# Mutating a minibinder against mannosylfructose-phosphate synthase

The target was mannosylfructose-phosphate synthase.

Target sequence: MAEAAFAIPGDLKATTGGYAYDRRVIELLPAFGVPVSVLSLPGSFPNPDANDLDETRRILETRHADSVLLVDGLAYGAFPDTILGKIPGRVIGLVHHPLFLETGLPHARKVELKASEERALQRANHIIVTSRATKRILTENMAIAPDKITIAEPGTDPAQRATGTGAPLQILAVGAVMPRKGYDVLVEALAPLDAIDWRLTIAGALDRHPRAVEAVQSAIAKHGLEDRVTLAGKVVPATLERFYDCADLFVSASLFEGYGMVLAEAMARGLPIVLAAGGAAADTAGEAAALHVEAGNVGQLTSALQRALTDKKLRDRLADAAWEAGRTLPTWHETARRIAAVILGLRP

Starting binder: DRFTREELEVILLEAKFFLSNVFSPGRARRLFRRFRDFMRDLRDNNRPGRFSRSEQRELRRQYLDGEIDIFELLYLVFGGDEDLRDFFRLVR

A model of the two together, with the target as the first chain:
């Protein structure tokens, strides 16, 4: 039996990186001999109420027990013992991000979720993580055996090289407006560069963190940048593709990032990059494709932006490097192959 | 009264994750060690720092209740460093 059941909380069509990953896995696994049935869990995870937990138990108990169960970690890490102990068959936890590190949770809840996630992951037959940083946290800080963990990093779709416009210079940033994205820092960094004919488009949901949106809007108003900065909101894929194609520069002012799926997408399109975050995001972009600055350092960001906006030879070198590096990024087929191998290895 | 072991563990993991995604690996490790040592001294230390016992209790209450967050704690530790002060003030 090679069939898998994939339990996912909330709206699978949502435009977050975790759901995008899940959708690609569902799409690609059948080609590797693993047909997938999707089990839709309540959207309240990781904060389910009693009714949500009852519904979750019913869903998991009615699946075919010979199927391998893959559970999105947003739900799995929040499963109480009453669910964990009753799951029939083989279970894989898919961890996009350690649940206790989710932003916007009260600290007491983070403490509870760390304990909950640790118990849940210890009970799993295997664990898939989407980054090396997550594997390190699980092994070093949650006592999970390394051989229980497989890394399946996100893939990157092949894309056509962006053409750009060149005048005005189009700067693109992508991602939901959240404090960690540093969009207010980005606006502050661009403000002194008024002699350069730039435009900034921020493409991403505006309904996830109202205070962060207010901070960006305040920075825009403070500097009179209403005609230069567009908060485009959540956009359909065709519109996002046009933003990538017309961009002359991609910017990530993030204070921190995981793998950096949007950075990989910018590289796949050969966009020159200015990047603030270190760690995994810096590894994704590499030294040649990006100007690196320290996160939150407005002065360094201004200097890097000024260089990238005024030096076309530098932009072209960064773009060529991004294009070349983008061609070597992991493919979604390789990601799906690794996940399929784990599932097939656990079949009864 | 004092941060529990479990509370401190989560605080340290938050800081470690944040610093490692902001700074170069070597700098992130040095800053994390400074933050860790400060928090351990706050929790366990018999040498009084700049906080009385009642101030420590209030800081813990504020953090657990969400009145302050991890960035306020980071600013508490690094706000005296001229090369880091503006960064941590900005993210606070």
């Amino acid at each position: 039996m090679a069939e898998a059941a994939f339990a996912i909380p909330g709206d699978l069509k949502a435009t977050t990186g975790g759901y995008a990953y899940d959708r690609r896995v569902i799409e690609l696994l059948p080609a590797f001999g693993v047909p997938v049935s999707v089990l839709s869990l309540p959207g309240s995870f990781p904060n389910p109420d009693a009714n949500d937990l009852d519904e979750t138990r019913r869903i998991l108990e009615t699946r075919h027990a010979d199927s391998v169960l893959l559970v999105d970690g947003l739900a799995y890490g929040a499963f109480p013992d009453t669910i964990l102990g009753k799951i029939p068959g083989r279970v894989i936890g898919l961890v996009h991000h350690p649940l206790f590190l989710e932003t916007g949770l009260p600290h007491a809840r983070k403490v509870e979720l760390k304990a909950s996630e640790e118990r849940a992951l210890q009970r799993a037959n295997h664990i898939i993580v989407t980054s090396r940083a997550t594997k390190r946290i699980l092994t070093e800080n949650m006592a999970i055996a390394p051989d229980k963990i497989t890394i399946a990093e996100p893939g990157t779709d092949p894309a056509q090289r962006a053409t750009g416009t060149g005048a005005p210079l189009q700067i693109l940033a992508v991602g939901a407006v959240m404090p960690r994205k540093g969009y207010d820092v980005l606006v502050e960094a661009l403000a002194p560069l008024d002699a350069i004919d730039w435009r900034l488009t921020i493409a991403g949901a505006l309904d996830r963190h109202p205070r962060a949106v207010e901070a960006v809007q305040s920075a825009i108003a403070k500097h009179g940048l209403e005609d230069r900065v567009t908060l485009a909101g959540k956009v359909v894929p065709a519109t996002l593709e046009r933003f990538y194609d017309c961009a002359d520069l991609f910017v990530s002012a993030s204070l921190f990032e995981g793998y950096g799926m949007v950075l990989a997408e910018a590289m796949a399109r050969g966009l020159p990059i200015v990047l603030a975050a270190g760690g995994a995001a810096a590894d994704t972009a590499g030294e040649a494709a990006a100007l690196h600055v320290e996160a939150g350092n407005v002065g360094q960001l201004t200097s890097a932006l000024q260089r990238a906006l005024t030096d076309k030879k530098l932009r072209d070198r960064l773009a060529d490097a991004a294009w070349e590096a983008g061609r070597t990024l992991p493919t979604w087929h390789e990601t799906a192959r690794r996940i399929a191998a784990v599932i097939l290895g656990l079949r009864p | 009264d004092r941060f529990t072991r479990e509370e401190l563990e989560v605080i340290l993991l938050e800081a470690k994750f944040f610093l490692s995604n902001v700074f170069s690996p070597g700098r992130a490790r040095r800053l994390f060690r400074r933050f860790r040592d400060f928090m351990r001294d706050l929790r366990d230390n018999n040498r009084p720092g700049r906080f009385s016992r009642s101030e420590q209790r209030e800081l813990r209450r504020q953090y657990l209740d969400g009145e302050i967050d991890i960035f306020e704690l980071l600013y508490l530790v690094f706000g005296g460093d001229e090369d880091l002060r503006d960064f941590f003030r900005l993210v606070r």

Every structure and outcome below was computed, and none was confirmed by experiment.

## Round 1: N to Q at position 21

Following this mutation, the binder was predicted to bind more tightly, and it became the current lead. The starting design could not be placed reliably on the target, whereas Q21, in the binder's first helix, rested against target E257 and G258 and hydrogen-bonded to the G258 backbone. Glutamine's extra methylene may have supplied the reach to that loop.

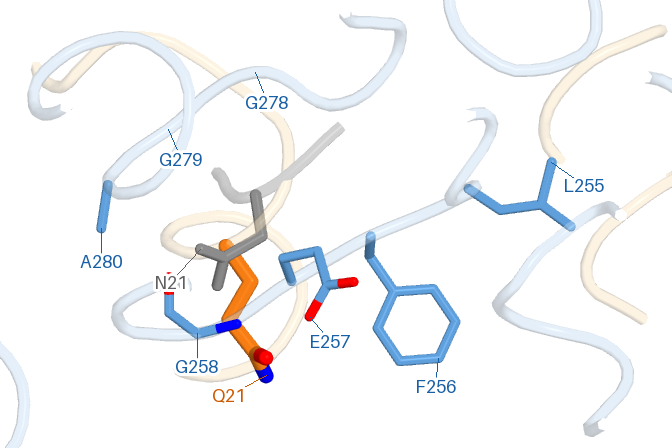
N to Q at position 21, with the old side chain gray, the new one orange, and target residues including E257 and G258 blue. Only one of the repeated predictions is pictured each time, with dashes for its possible hydrogen bonds; the description keeps to bonds found in a majority of the models.

## Round 2: E to D at position 6

The predicted call was essentially no change in binding, so the lead kept E6. This helix 1 glutamate only grazed target V111, and aspartate made no lasting contact. Contacts with target H107 and K110 shifted elsewhere, but position 6 itself seemed to contribute little.

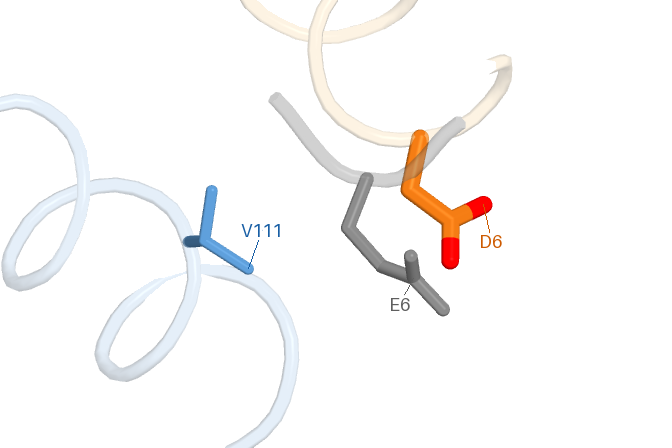
E to D at position 6, beside target V111.

## Round 3: Q to H at position 21 and F to H at position 23

This pair was worth a look because it severely impaired predicted binding, and it was dropped. Binder Q21 had engaged target E257 and G258, while loop residue F23 brushed target G279. With both histidines, no dependable binding mode emerged. Losing the glutamine was a plausible cause, but neither mutation was tested alone.

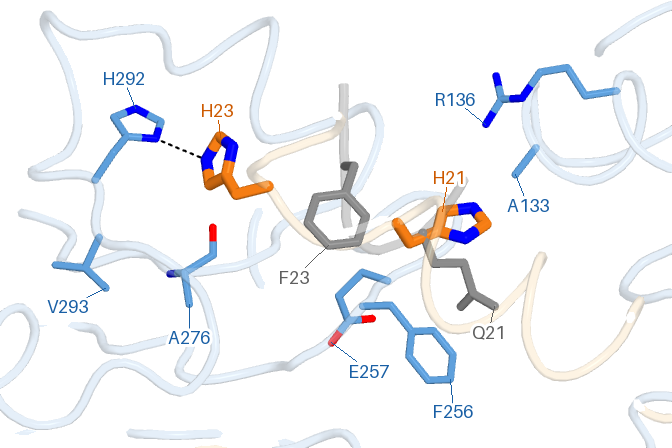
Q to H at position 21 and F to H at position 23, with target residues including F256 and E257.

## Round 4: F to L at position 87 and V to S at position 91

Following these mutations, the binder was expected to bind far less tightly, and neither was kept. In helix 5, F87 and V91 had both leaned on target L255, with F87 also reaching A295. The mutant could not be placed reliably. Together, smaller leucine and polar serine probably eroded a hydrophobic anchor.

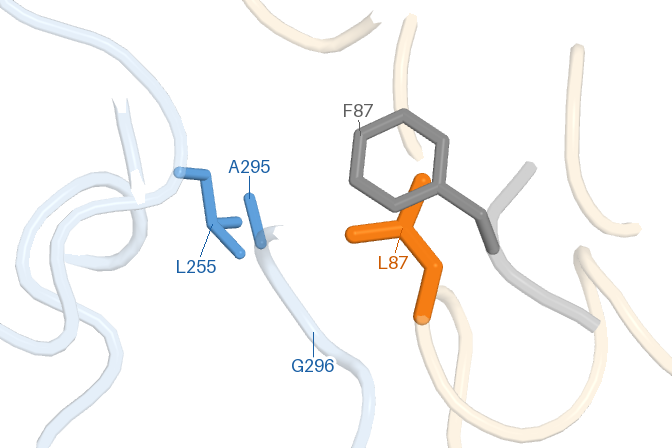
F to L at position 87, near target L255, A295 and G296.

## Round 5: R to N at position 43

The predicted call was greatly enhanced binding, making this the current lead. Neither side chain at this helix 2 position made steady contact with the target, and a hydrogen bond from the binder's I68 backbone to target H107 disappeared. The contacts did not explain the gain.

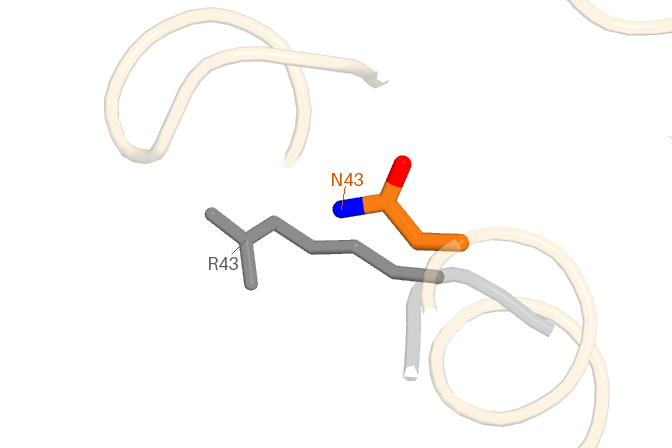
R to N at position 43, with no target residue close enough to draw.

## Round 6: V to T at position 10

This mutation deserved a look because it impaired predicted binding, so V10 stayed. From helix 1, valine had nestled among target H107, K110, V111 and K114. Threonine lost K114, and binder E9 lost its salt bridge to that lysine. Since the two side chains have similar shapes, the added polarity was the likely problem.

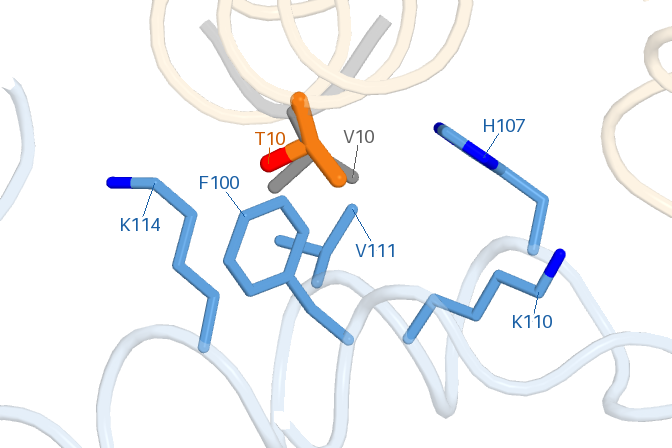
V to T at position 10, among target H107, K110, V111 and K114.

## Round 7: F to K at position 18

With lysine here, the binder was predicted to bind less tightly, and the lead stood. F18, in helix 1, had lain against target F256, whereas lysine only skimmed F256 and T103. New contacts elsewhere, including a salt bridge from binder R27 to target E294, apparently could not repay the lost aromatic packing.

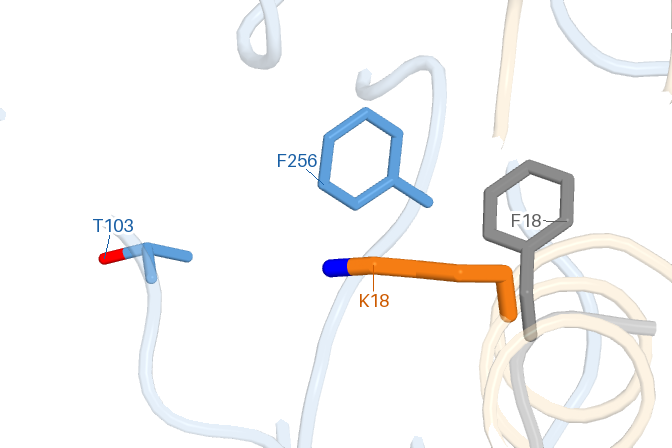
F to K at position 18, near target T103 and F256.

## Round 8: E to P at position 14

The predicted call was reduced binding, so E14 was retained. Proline preserved the contact with target L101 but gave up the salt bridge to K110. Lacking a backbone amide hydrogen, it may also have distorted helix 1, where neighbouring L13 lost touch with target K114.

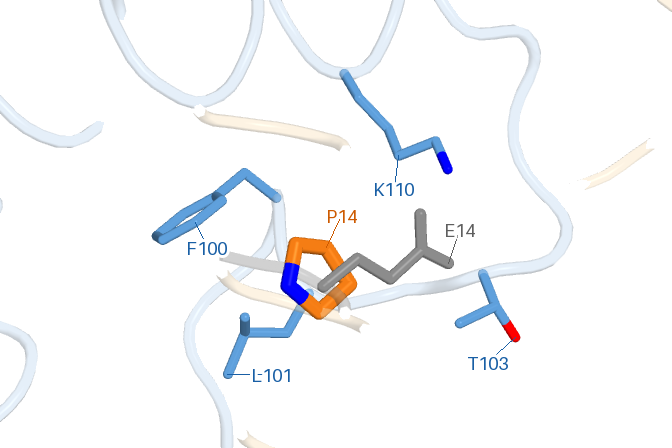
E to P at position 14, near target L101 and K110.

## Round 9: I to H at position 11

This one merited attention because it weakened predicted binding, and it was discarded. Both side chains met target H107 from helix 1, but with histidine, binder Y63 lost its hydrogen bond to H107, and binder V91 lost contact with target F256. A polar ring may have disturbed the arrangement around H107.

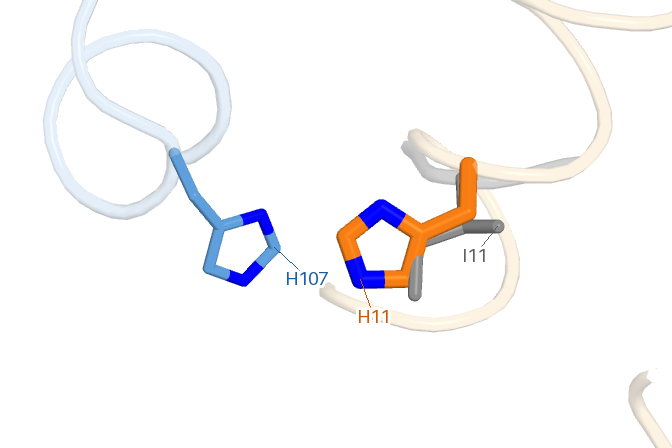
I to H at position 11, beside target H107.

## Round 10: E to F at position 14 and F to I at position 23

Following this pair, modelled binding was far weaker, and the lead was unchanged. The mutant had no trustworthy placement on the target. Phenylalanine could not reproduce E14's salt bridge to target K110, which may have mattered. However, binder F23 changed too, and its light touch on target G279 did not rule out a structural role.

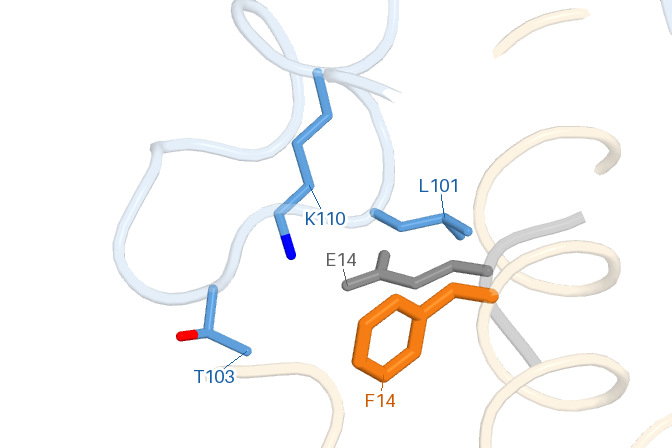
E to F at position 14, near target L101, T103 and K110.

## Round 11: L to I at position 13

The predicted call was enhanced binding, and this became the current lead. Isoleucine kept leucine's contacts with target F100, K114 and N141 and added L101. Branching closer to the helix 1 backbone seemed to fit this partly hydrophobic patch better.

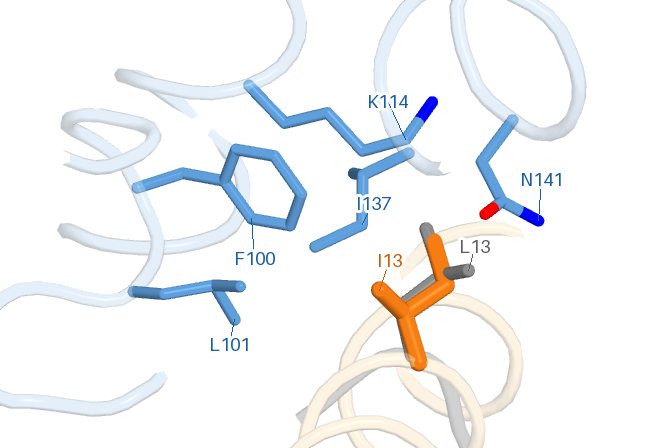
L to I at position 13, among target F100, L101, K114 and N141.

## Round 12: E to Q at position 6

This mutation was informative because it hardly moved predicted binding, and it was not carried forward. Glutamine, like glutamate, only brushed target V111. Together with round 2, that suggested neither charge nor exact length mattered much here.

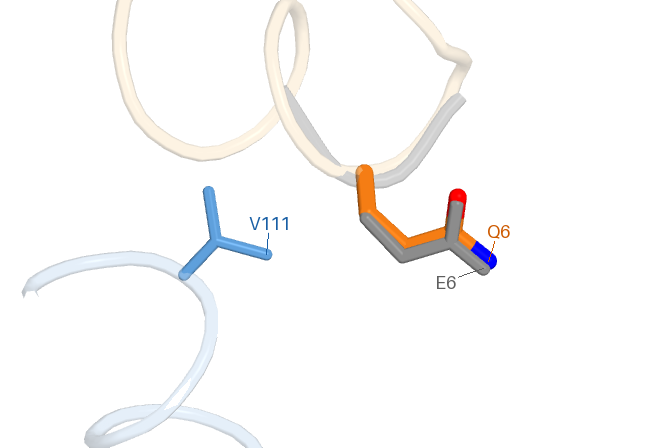
E to Q at position 6, beside target V111.

## Round 13: L to F at position 90

After this mutation, the binder was expected to bind less tightly, so L90 stayed. The helix 5 leucine had fitted against target V185, L255 and G296. Phenylalanine kept L255 but traded the others for P179, suggesting that the ring was too bulky for the same niche.

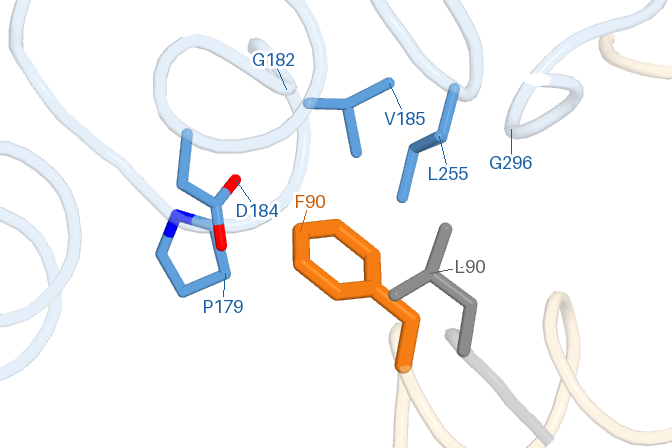
L to F at position 90, near target P179, V185, L255 and G296.

## Round 14: I to L at position 11 and F to V at position 17

The predicted call was stronger binding, and both helix 1 mutations entered the current lead. L11 touched target H107 more lightly than isoleucine had, while V17 kept target L101 and I137 but lost H97. Binder V10 also lost target K110. These thinner contacts did not explain the gain, and neither mutation could be credited alone.

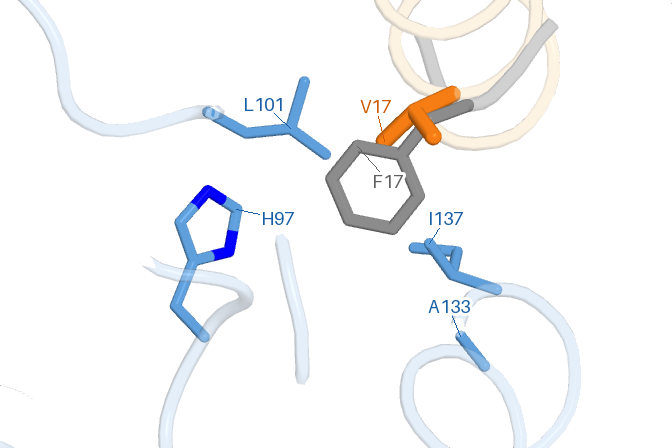
F to V at position 17, near target H97, L101 and I137.

## Round 15: V to H at position 10

This mutation was worth examining because it sharply impaired predicted binding, and it was dropped. Valine had contacted target H107, V111 and K114, whereas histidine met H107 and K110. Binder E9 and I13 also lost their hold on K114. As with threonine, a more polar residue seemed to unsettle this patch, with extra bulk perhaps adding to the cost.

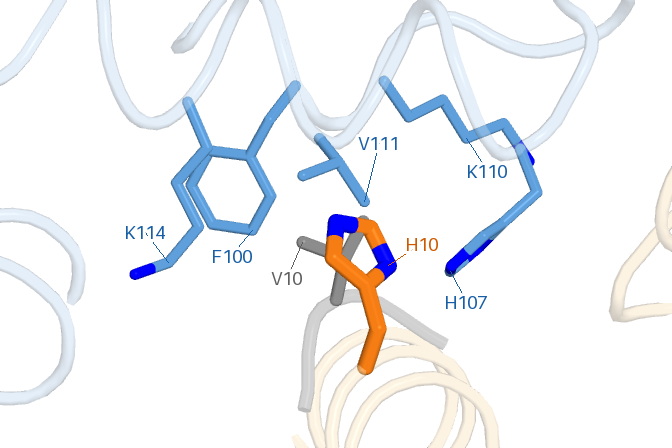
V to H at position 10, among target H107, K110, V111 and K114.

## The final design and what the target wants

The best design came from round 14 and was predicted to bind far better than the start, with a confidently modelled interface. It carried I to L at position 11, L to I at 13, F to V at 17, N to Q at 21 and R to N at 43.

Final binder: DRFTREELEVLLIEAKVFLSQVFSPGRARRLFRRFRDFMRDLNDNNRPGRFSRSEQRELRRQYLDGEIDIFELLYLVFGGDEDLRDFFRLVR

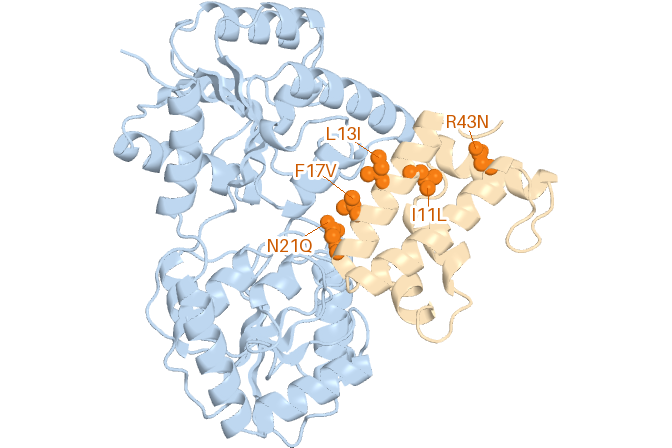
The final complex, with the target pale blue, the binder pale orange and the mutated side chains as orange spheres.

The predictions favored an interface carried mainly by binder helix 1. Its aliphatic side chains were V10 against target H107, V111 and K114, I13 against F100, K114 and N141, and V17 against L101 and I137. Aromatic F18 met target F256. Around them, binder E9, E14 and K16 formed salt bridges with target K114, K110 and E140, respectively. Q21 lay against target E257, while the backbone of binder positions 20 to 22 hydrogen-bonded to target G278 and G279.

Helix 5 supplied a second hydrophobic patch, with F87, L90 and V91 covering target L255, A295 and G296. Position 6 tolerated conservative changes, and asparagine was strongly favored over arginine at 43 for no evident reason.

The predictions argued against polar replacements at 10 and 11, proline at 14, lysine at 18 and phenylalanine at 90. They strongly disfavored the paired mutations tried at 21 and 23, 14 and 23, and 87 and 91, without showing which member of each pair was responsible.